# Side-chain swaps in a nanobody against a Holliday junction resolvase

The target was the Holliday junction resolvase of Candidatus Bathyarchaeota archaeon.

Target sequence: MVREVDKDEIRRWRKRGFYSENALVKLLTKNGYHAVRIPVSNPSLSPLPDVIARKDKHIYAFEVKNASYYAYFPKQQIEKLFRFLDELVPIEKQYKHPITAAHLGKRWIFKEITWADWEKNKIAEKVRILKRDRGNFDLIKGS

Starting nanobody, numbered sequentially along the chain: QVQLVESGGGLVQPGRSLRLSCAASGYTISGKPAAWYRQAPGKQRELVASIVNDDLKMYADSVKGRFTISRDNGKNTVYLQMNSLKPEDTAVYYCNVGFLRYWGQGTQVTVSS

Backbone model:
Amino acid sequence: MVREVDKDEIRRWRKRGFYSENALVKLLTKNGYHAVRIPVSNPSLSPLPDVIARKDKHIYAFEVKNASYYAYFPKQQIEKLFRFLDELVPIEKQYKHPITAAHLGKRWIFKEITWADWEKNKIAEKVRILKRDRGNFDLIKGS
Amino acid sequence: QVQLVESGGGLVQPGRSLRLSCAASGYTISGKPAAWYRQAPGKQRELVASIVNDDLKMYADSVKGRFTISRDNGKNTVYLQMNSLKPEDTAVYYCNVGFLRYWGQGTQVTVSS
Repeated sequence: MVREVDKDEIRRWRKRGFYSENALVKLLTKNGYHAVRIPVSNPSLSPLPDVIARKDKHIYAFEVKNASYYAYFPKQQIEKLFRFLDELVPIEKQYKHPITAAHLGKRWIFKEITWADWEKNKIAEKVRILKRDRGNFDLIKGS
Repeated sequence: QVQLVESGGGLVQPGRSLRLSCAASGYTISGKPAAWYRQAPGKQRELVASIVNDDLKMYADSVKGRFTISRDNGKNTVYLQMNSLKPEDTAVYYCNVGFLRYWGQGTQVTVSS
């Protein structure tokens, strides 16, 4: 799965608007995940995450935003992560991780949303990630 | 219109194998998720296996190591290879594509001595 990505390939990713998704796949793969980008031909009809990854018995679904200073994840996009994990991933909820991933400049900031918050309808109308945020998910630890 | 035609079910003895096929028309499966569900009498329908792309396949614990989901993009067909079948695998098996949008009519698998 893992390969070196040359400068021409990175340039093509940027022209096509999915550089951050591919960069996340590479970052996850370097850290022992089996990760893939999910190409979506009709995103309005399909609640597919941008990237999905597996490590051991854990499955991680990522919604990815690329921006300079901050990212917003509308509740609707977060709901799609939960629907995907609930409906297409046949494992226990404790091993399923819905994650918002903000690529802000050269930094990655990750916020995992809990199943408890989802089930109690406590998800904010949007999740905002600022450049100064630390996040709550460490992809090196898987938690 | 999108149609899914499942085949390959039947009555088999424990320990035998079956391969289920789900031929899709009006919907291109290449690069898109697909899944197999099953429903036994008196039980809730359960997700058995899913394929997100050719590199990412996931299985329920009850079938892991025995069942393999795959697809042939040239034939626009999703498969479920079921080895070492047990009486507990008896169910109607349903193919799903389009992220829960399109379903087949189901194919019966009965494992009995």

Every structure and binding outcome here came from prediction, and nothing was measured.

## Leu100→Gln

The first mutant changed Leu100, in the binder's CDR3 loop, which lay against the target's Glu87. The predicted binding call for Leu100→Gln was a large gain, and this mutant became the baseline, the design to beat.

Gln100 rested on the same glutamate. A polar amide probably suited that charged neighbor better than leucine's hydrocarbon did.

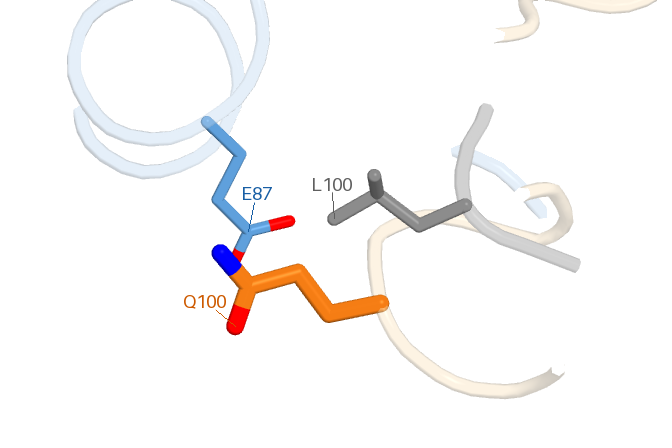
Leu100→Gln beside target Glu87, with the old side chain gray, the new one orange and the target blue. Dashes in these pictures mark polar contacts in a single prediction; the description keeps to bonds found in a majority of the models.

## Ala35→Asp

Ala35, in the binder's CDR1, only grazed target Leu88. Introducing Ala35→Asp was predicted to lower binding sharply, so alanine stayed.

No reliable complex emerged. A charge may have been too costly beside a leucine, where aspartate would have to shed water without gaining a polar partner.

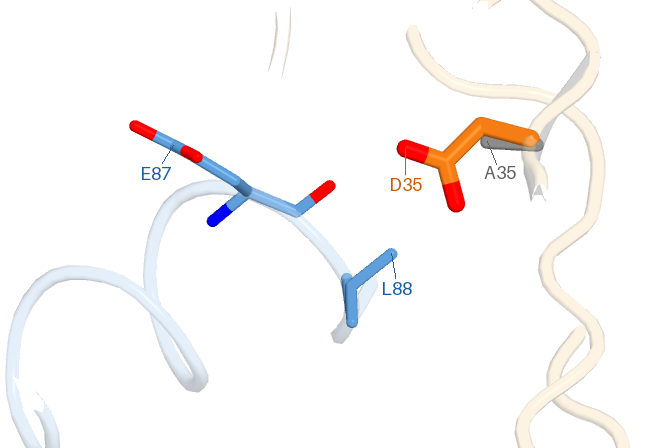
Ala35→Asp laid onto the earlier design's pose, near target Glu87 and Leu88.

## Thr28→Ser/Phe99→Met

The binder's Thr28, in CDR1, had no lasting contact, while Phe99, in CDR3, touched target Ser46, Pro47, Leu48 and Leu88. For the Thr28→Ser/Phe99→Met mutant, computed binding strength grew, and both swaps entered the baseline.

Ser28 also stayed off the target. Met99 reached target Pro47, Arg83, Glu87 and Leu88, and its backbone hydrogen-bonded to Arg83. The flexible methionine may have fitted better along the target's helix, although neither swap was tried alone.

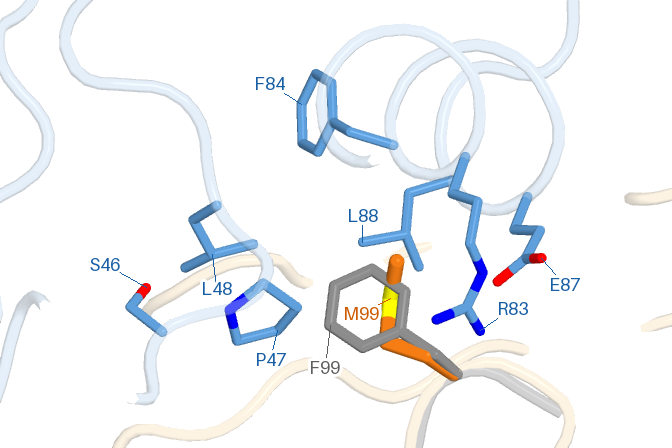
Phe99→Met among target Pro47, Arg83, Glu87 and Leu88.

## Met58→Phe

Met58, in the binder's CDR2, leaned on the target's loop residues Val89 and Pro90. If tested, Met58→Phe was expected to come out ahead of the baseline, and it was carried forward.

Phe58 kept those partners and added target Ile59, on a strand, and Phe84, on the helix. Binder Ala60 also settled against target Pro90. The broad ring likely filled this hydrophobic patch more completely than the slender methionine had.

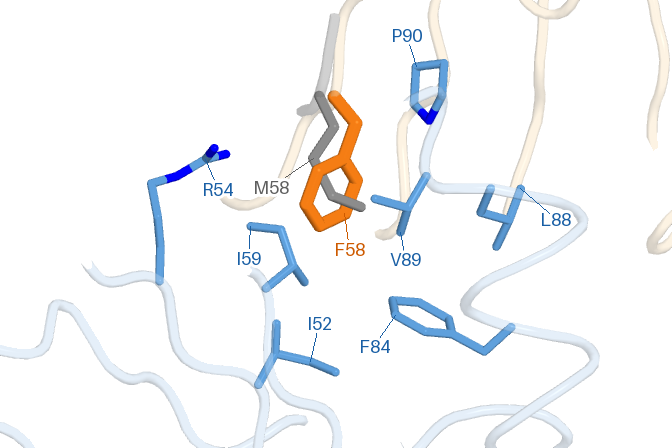
Met58→Phe with target Ile59, Phe84, Val89 and Pro90.

## Met99→Asp

The binder's Met99 touched target Pro47, Arg83, Glu87 and Leu88, with a backbone hydrogen bond to Arg83. In the prediction, the binder with Met99→Asp underperformed the baseline, and the swap was dropped.

Asp99 held no steady contact. Target Arg83 might have seemed a natural salt-bridge partner, but the short acid probably lacked methionine's reach and may have been repelled by target Glu87.

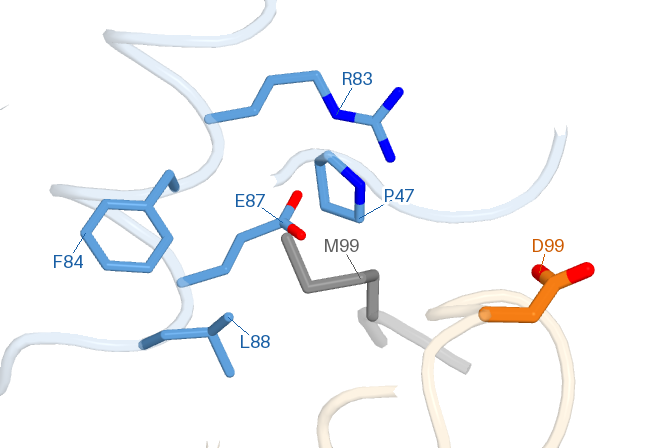
Met99→Asp near target Pro47, Arg83, Glu87 and Leu88.

## Val52→Ile

Val52, in the binder's CDR2, sat against target Leu48 and Phe84. The computed binding call for Val52→Ile was essentially no change, and the baseline kept valine.

Ile52 retained these contacts and added target Leu88, while binder Met99 lost touch with target Glu87. The site seemed to accept a slightly larger branched hydrocarbon without rewarding it.

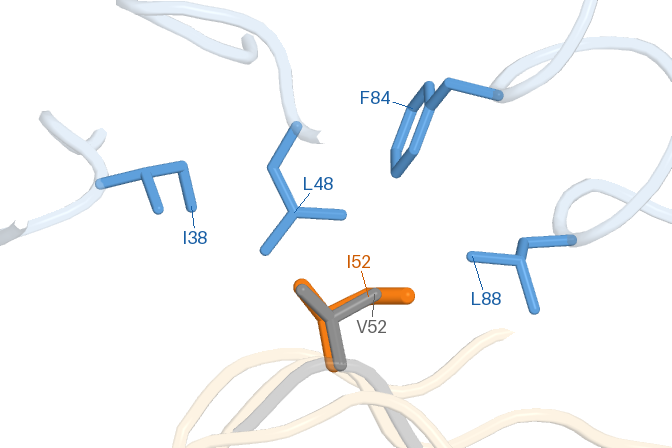
Val52→Ile with target Ile38, Leu48, Phe84 and Leu88.

## Met99→Phe/Gln100→Ile

In the binder's CDR3, Met99 spanned target Pro47, Arg83, Glu87 and Leu88, and Gln100 met Glu87. Introducing Met99→Phe/Gln100→Ile was expected to lower binding, and neither swap was kept.

Phe99 touched the same residues but lacked the backbone hydrogen bond to target Arg83, and Ile100 found no stable partner. Either loss could have mattered, and both fitted the earlier results favoring methionine and glutamine here.

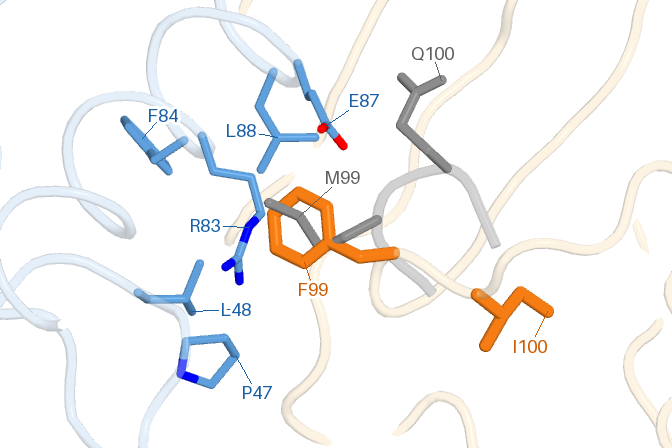
Met99→Phe/Gln100→Ile beside target Pro47, Arg83, Glu87 and Leu88.

## Val52→Ser

This mutant put serine in place of binder Val52, the neighbor of target Leu48 and Phe84. For Val52→Ser, predicted binding strength shrank greatly, and the baseline stood.

The mutant could not be placed on the target with confidence. Small, polar serine presumably failed to supply the greasy surface that valine had offered those residues.

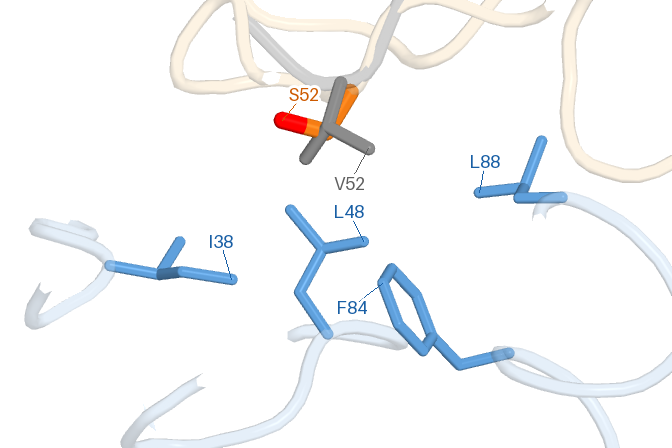
Val52→Ser overlaid on the earlier design's pose, with target Leu48 and Phe84.

## Tyr59→Met

Tyr59, in the binder's CDR2, merely brushed target Pro90. If tested, Tyr59→Met was expected to finish about level with the baseline, so tyrosine remained.

Met59 brushed the same proline, and binder Pro33 lost its contact with target Leu48. The tyrosine ring apparently contributed little to the interface that methionine could not.

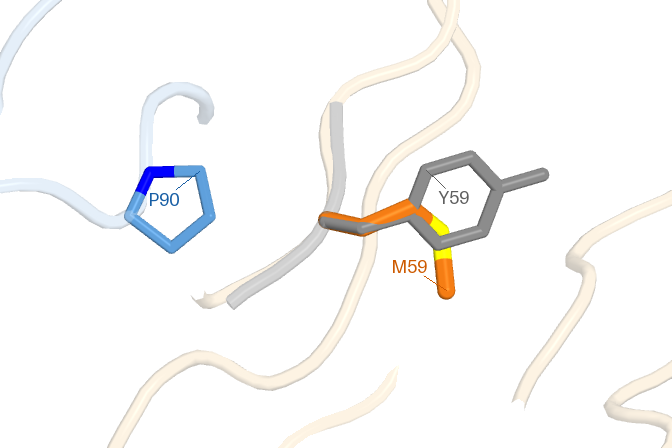
Tyr59→Met next to target Pro90.

## Ser50→Asp/Tyr59→Trp

The binder's Ser50, in CDR2, nestled against target Leu88 and hydrogen-bonded to its backbone, while Tyr59 skimmed target Pro90. As modelled, the binder with Ser50→Asp/Tyr59→Trp fell far short of the baseline and was set aside.

There was no trustworthy pose to inspect. Aspartate cannot ordinarily donate a hydrogen bond as serine can, and its charge may have been unwelcome beside leucine. The bulky tryptophan could also have contributed.

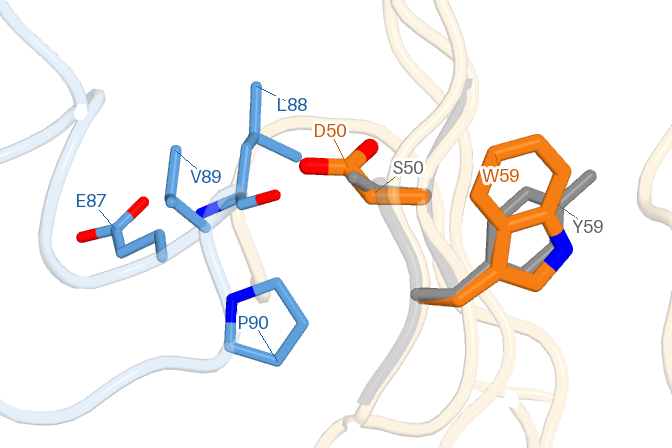
Ser50→Asp/Tyr59→Trp laid onto the earlier design's pose, near target Leu88 and Pro90.

## Phe58→Met/Tyr59→Gln

Binder Phe58 covered target Ile59, Phe84, Val89 and Pro90, and binder Tyr59 just reached that proline. The predicted binding call for Phe58→Met/Tyr59→Gln was a loss, leaving the baseline unchanged.

Met58 held only target Val89 and Pro90. Binder Gln59 grazed Pro90, and binder Ala60 came away from it. This undid the contacts gained with Met58→Phe, making the missing ring the likelier cause, though glutamine's share was unknown.

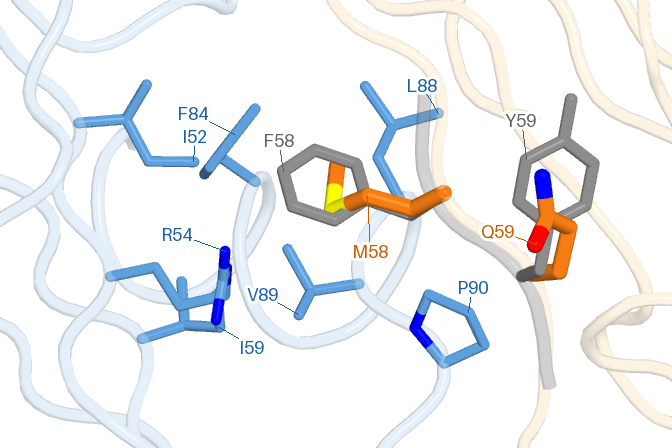
Phe58→Met/Tyr59→Gln with target Ile59, Phe84, Val89 and Pro90.

## Phe58→Ile/Met99→Phe

The binder's Phe58 bridged target Ile59, Phe84, Val89 and Pro90, while its Met99 lay between target Pro47 and the helix. Introducing Phe58→Ile/Met99→Phe was predicted to weaken binding severely, and the pair was discarded.

Ile58 reached only target Val89 and Pro90. Phe99 touched target Ser46, Pro47 and Leu88, without the hydrogen bond to Arg83. Binder Val52 traded target Leu48 for Ile38, and the backbone of binder Asp55 gained a hydrogen bond to target His34. These shifts apparently did not make up for the helix contacts lost at both swapped positions.

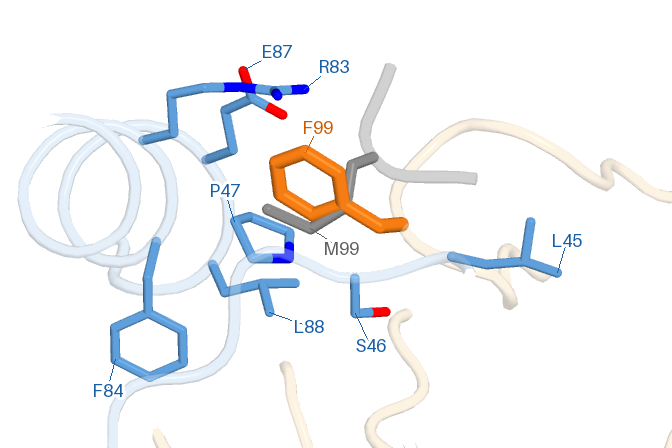
Met99→Phe among target Ser46, Pro47, Arg83 and Leu88.

## Val52→Met/Tyr59→Lys

Binder Val52 rested on target Leu48 and Phe84, and binder Tyr59 lightly touched target Pro90. For the Val52→Met/Tyr59→Lys mutant, computed binding strength dropped steeply, so neither swap was adopted.

Met52 kept valine's partners and added target Leu88, while Lys59 still grazed the proline. The contacts did not explain the loss, and the two swaps' effects could not be separated.

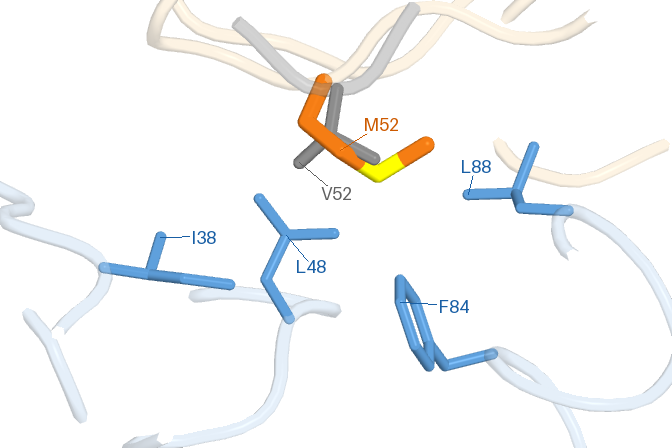
Val52→Met beside target Leu48, Phe84 and Leu88.

## Val52→Thr

This swap exchanged a methyl for a hydroxyl on binder Val52, which faced target Leu48 and Phe84. If tested, Val52→Thr was expected to trail the baseline, and valine stayed.

Thr52 made only glancing contact with target Ile38, Leu48 and Phe84. Binder Asn53 gained a hydrogen bond to the backbone of target Pro39, and binder Asp54 leaned on that proline. Because threonine is shaped much like valine, polarity was the likely problem, as with serine.

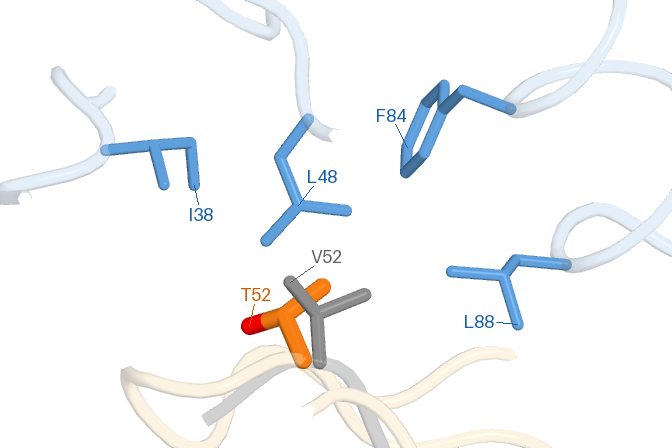
Val52→Thr with target Ile38, Leu48 and Phe84.

## Phe58→Val/Met99→Arg

Binder Phe58 occupied the patch around target Ile59 and Phe84, and binder Met99 touched target Pro47, Arg83, Glu87 and Leu88. The binder with Phe58→Val/Met99→Arg was predicted to underperform the baseline by a wide margin and went no further.

Its placement on the target was uncertain. Valine was probably too short to span the patch, and arginine may have been repelled by target Arg83, but neither swap was isolated.

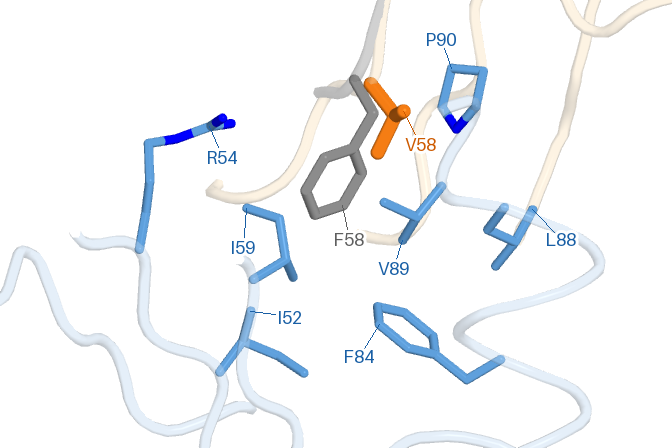
Phe58→Val superimposed on the earlier design's pose, with target Ile59, Phe84, Val89 and Pro90.

## Phe58→Ser/Tyr59→Arg

The binder's Phe58 pressed on target Ile59, Phe84, Val89 and Pro90, whereas its Tyr59 hardly met the proline. The modelled binding call for Phe58→Ser/Tyr59→Arg was a heavy loss, and the baseline held.

No dependable pose was found. Serine would have left the hydrophobic patch largely uncovered, a plausible cause, although the added charge next door may have mattered too.

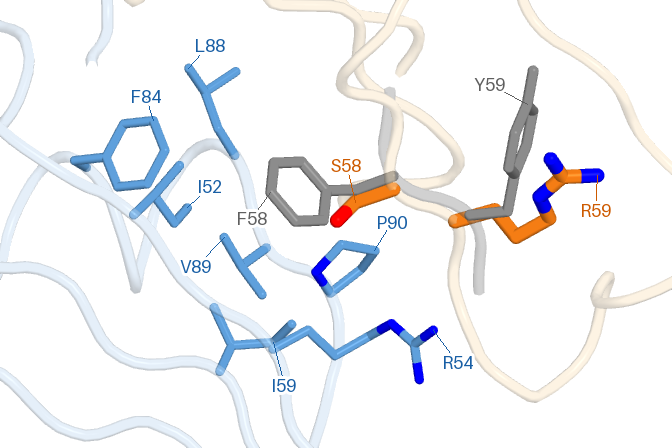
Phe58→Ser/Tyr59→Arg near target Ile59, Phe84, Val89 and Pro90.

## Pro33→Gly/Tyr59→Leu

Pro33, in the binder's CDR1, lay on target Leu48 and Leu88, and binder Tyr59 skirted target Pro90. Introducing Pro33→Gly/Tyr59→Leu was expected to reduce binding greatly, and both swaps were left behind.

Gly33 had no persistent contact and Leu59 still brushed target Pro90, while binder Met99 picked up target Phe84. Losing proline's nonpolar ring and rigidity seemed the likelier cause, since binder position 59 had tolerated methionine, but leucine was never tried there alone.

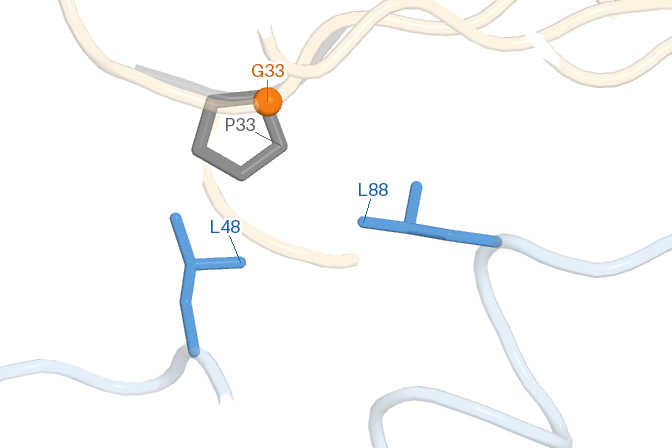
Pro33→Gly beside target Leu48 and Leu88.

## Pro33→Phe/Phe58→Tyr

Binder Pro33 touched target Leu48 and Leu88, and binder Phe58 touched target Ile59, Phe84, Val89 and Pro90. If tested, Pro33→Phe/Phe58→Tyr was expected to land far behind the baseline, so it was not kept.

The prediction gave no convincing complex. Phenylalanine may have crowded the two leucines, or tyrosine may have pushed a hydroxyl into nonpolar surroundings.

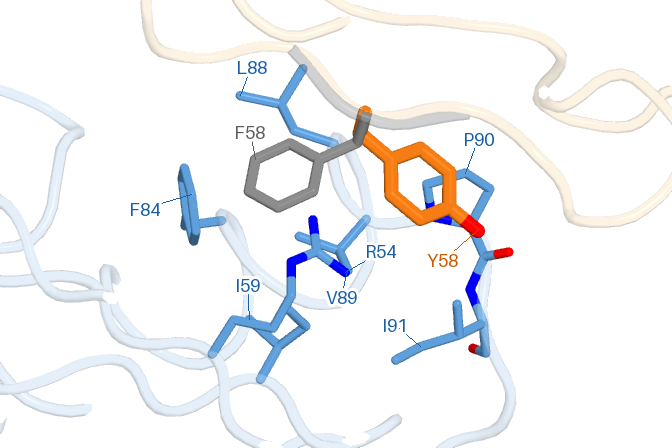
Phe58→Tyr laid onto the earlier design's pose, among target Ile59, Phe84, Val89 and Pro90.

## The resulting design

The best design carried Thr28→Ser/Met58→Phe/Phe99→Met/Leu100→Gln. It was predicted to bind far better than the starting nanobody, and its interface was modelled with confidence.

Final sequence: QVQLVESGGGLVQPGRSLRLSCAASGYSISGKPAAWYRQAPGKQRELVASIVNDDLKFYADSVKGRFTISRDNGKNTVYLQMNSLKPEDTAVYYCNVGMQRYWGQGTQVTVSS

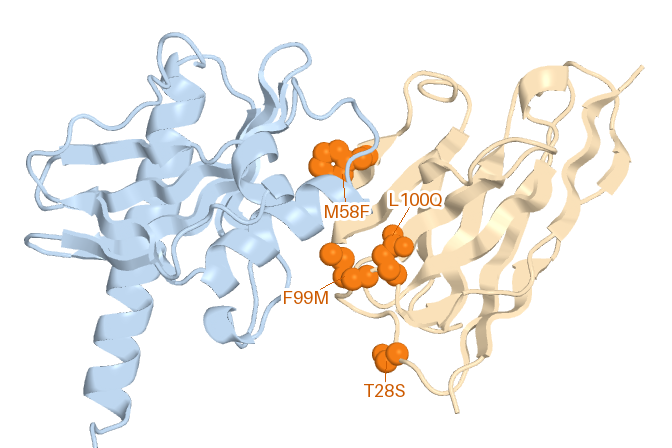
The whole final complex, with the target pale blue, the binder pale orange and the side chains that differ from the start as orange spheres.

## What this target wanted from a binder

The predictions favored close nonpolar packing around target Leu48, Phe84, Leu88, Val89 and Pro90. On the binder, that meant phenylalanine at 58, a branched hydrocarbon such as valine or isoleucine at 52, and probably proline at 33. Toward the target's charged Arg83 and Glu87, they favored flexible methionine at binder position 99 and neutral, polar glutamine at 100.

Binder Tyr37 and Ser50 hydrogen-bonded to the backbones of target Glu87 and Leu88, respectively, and binder Leu47, Leu56 and Ala60 completed the packing. None of these was swapped alone, so their roles were inferred mainly from the modelled structure.

The predictions argued against aspartate at binder positions 35 and 99, and probably 50, and against serine or threonine at 52. Every mutant that gave up Phe58 fared worse, though each carried a second swap. Extra contacts alone did not ensure a predicted gain, and the favored side chains matched both the shape and the polarity of the surface they met.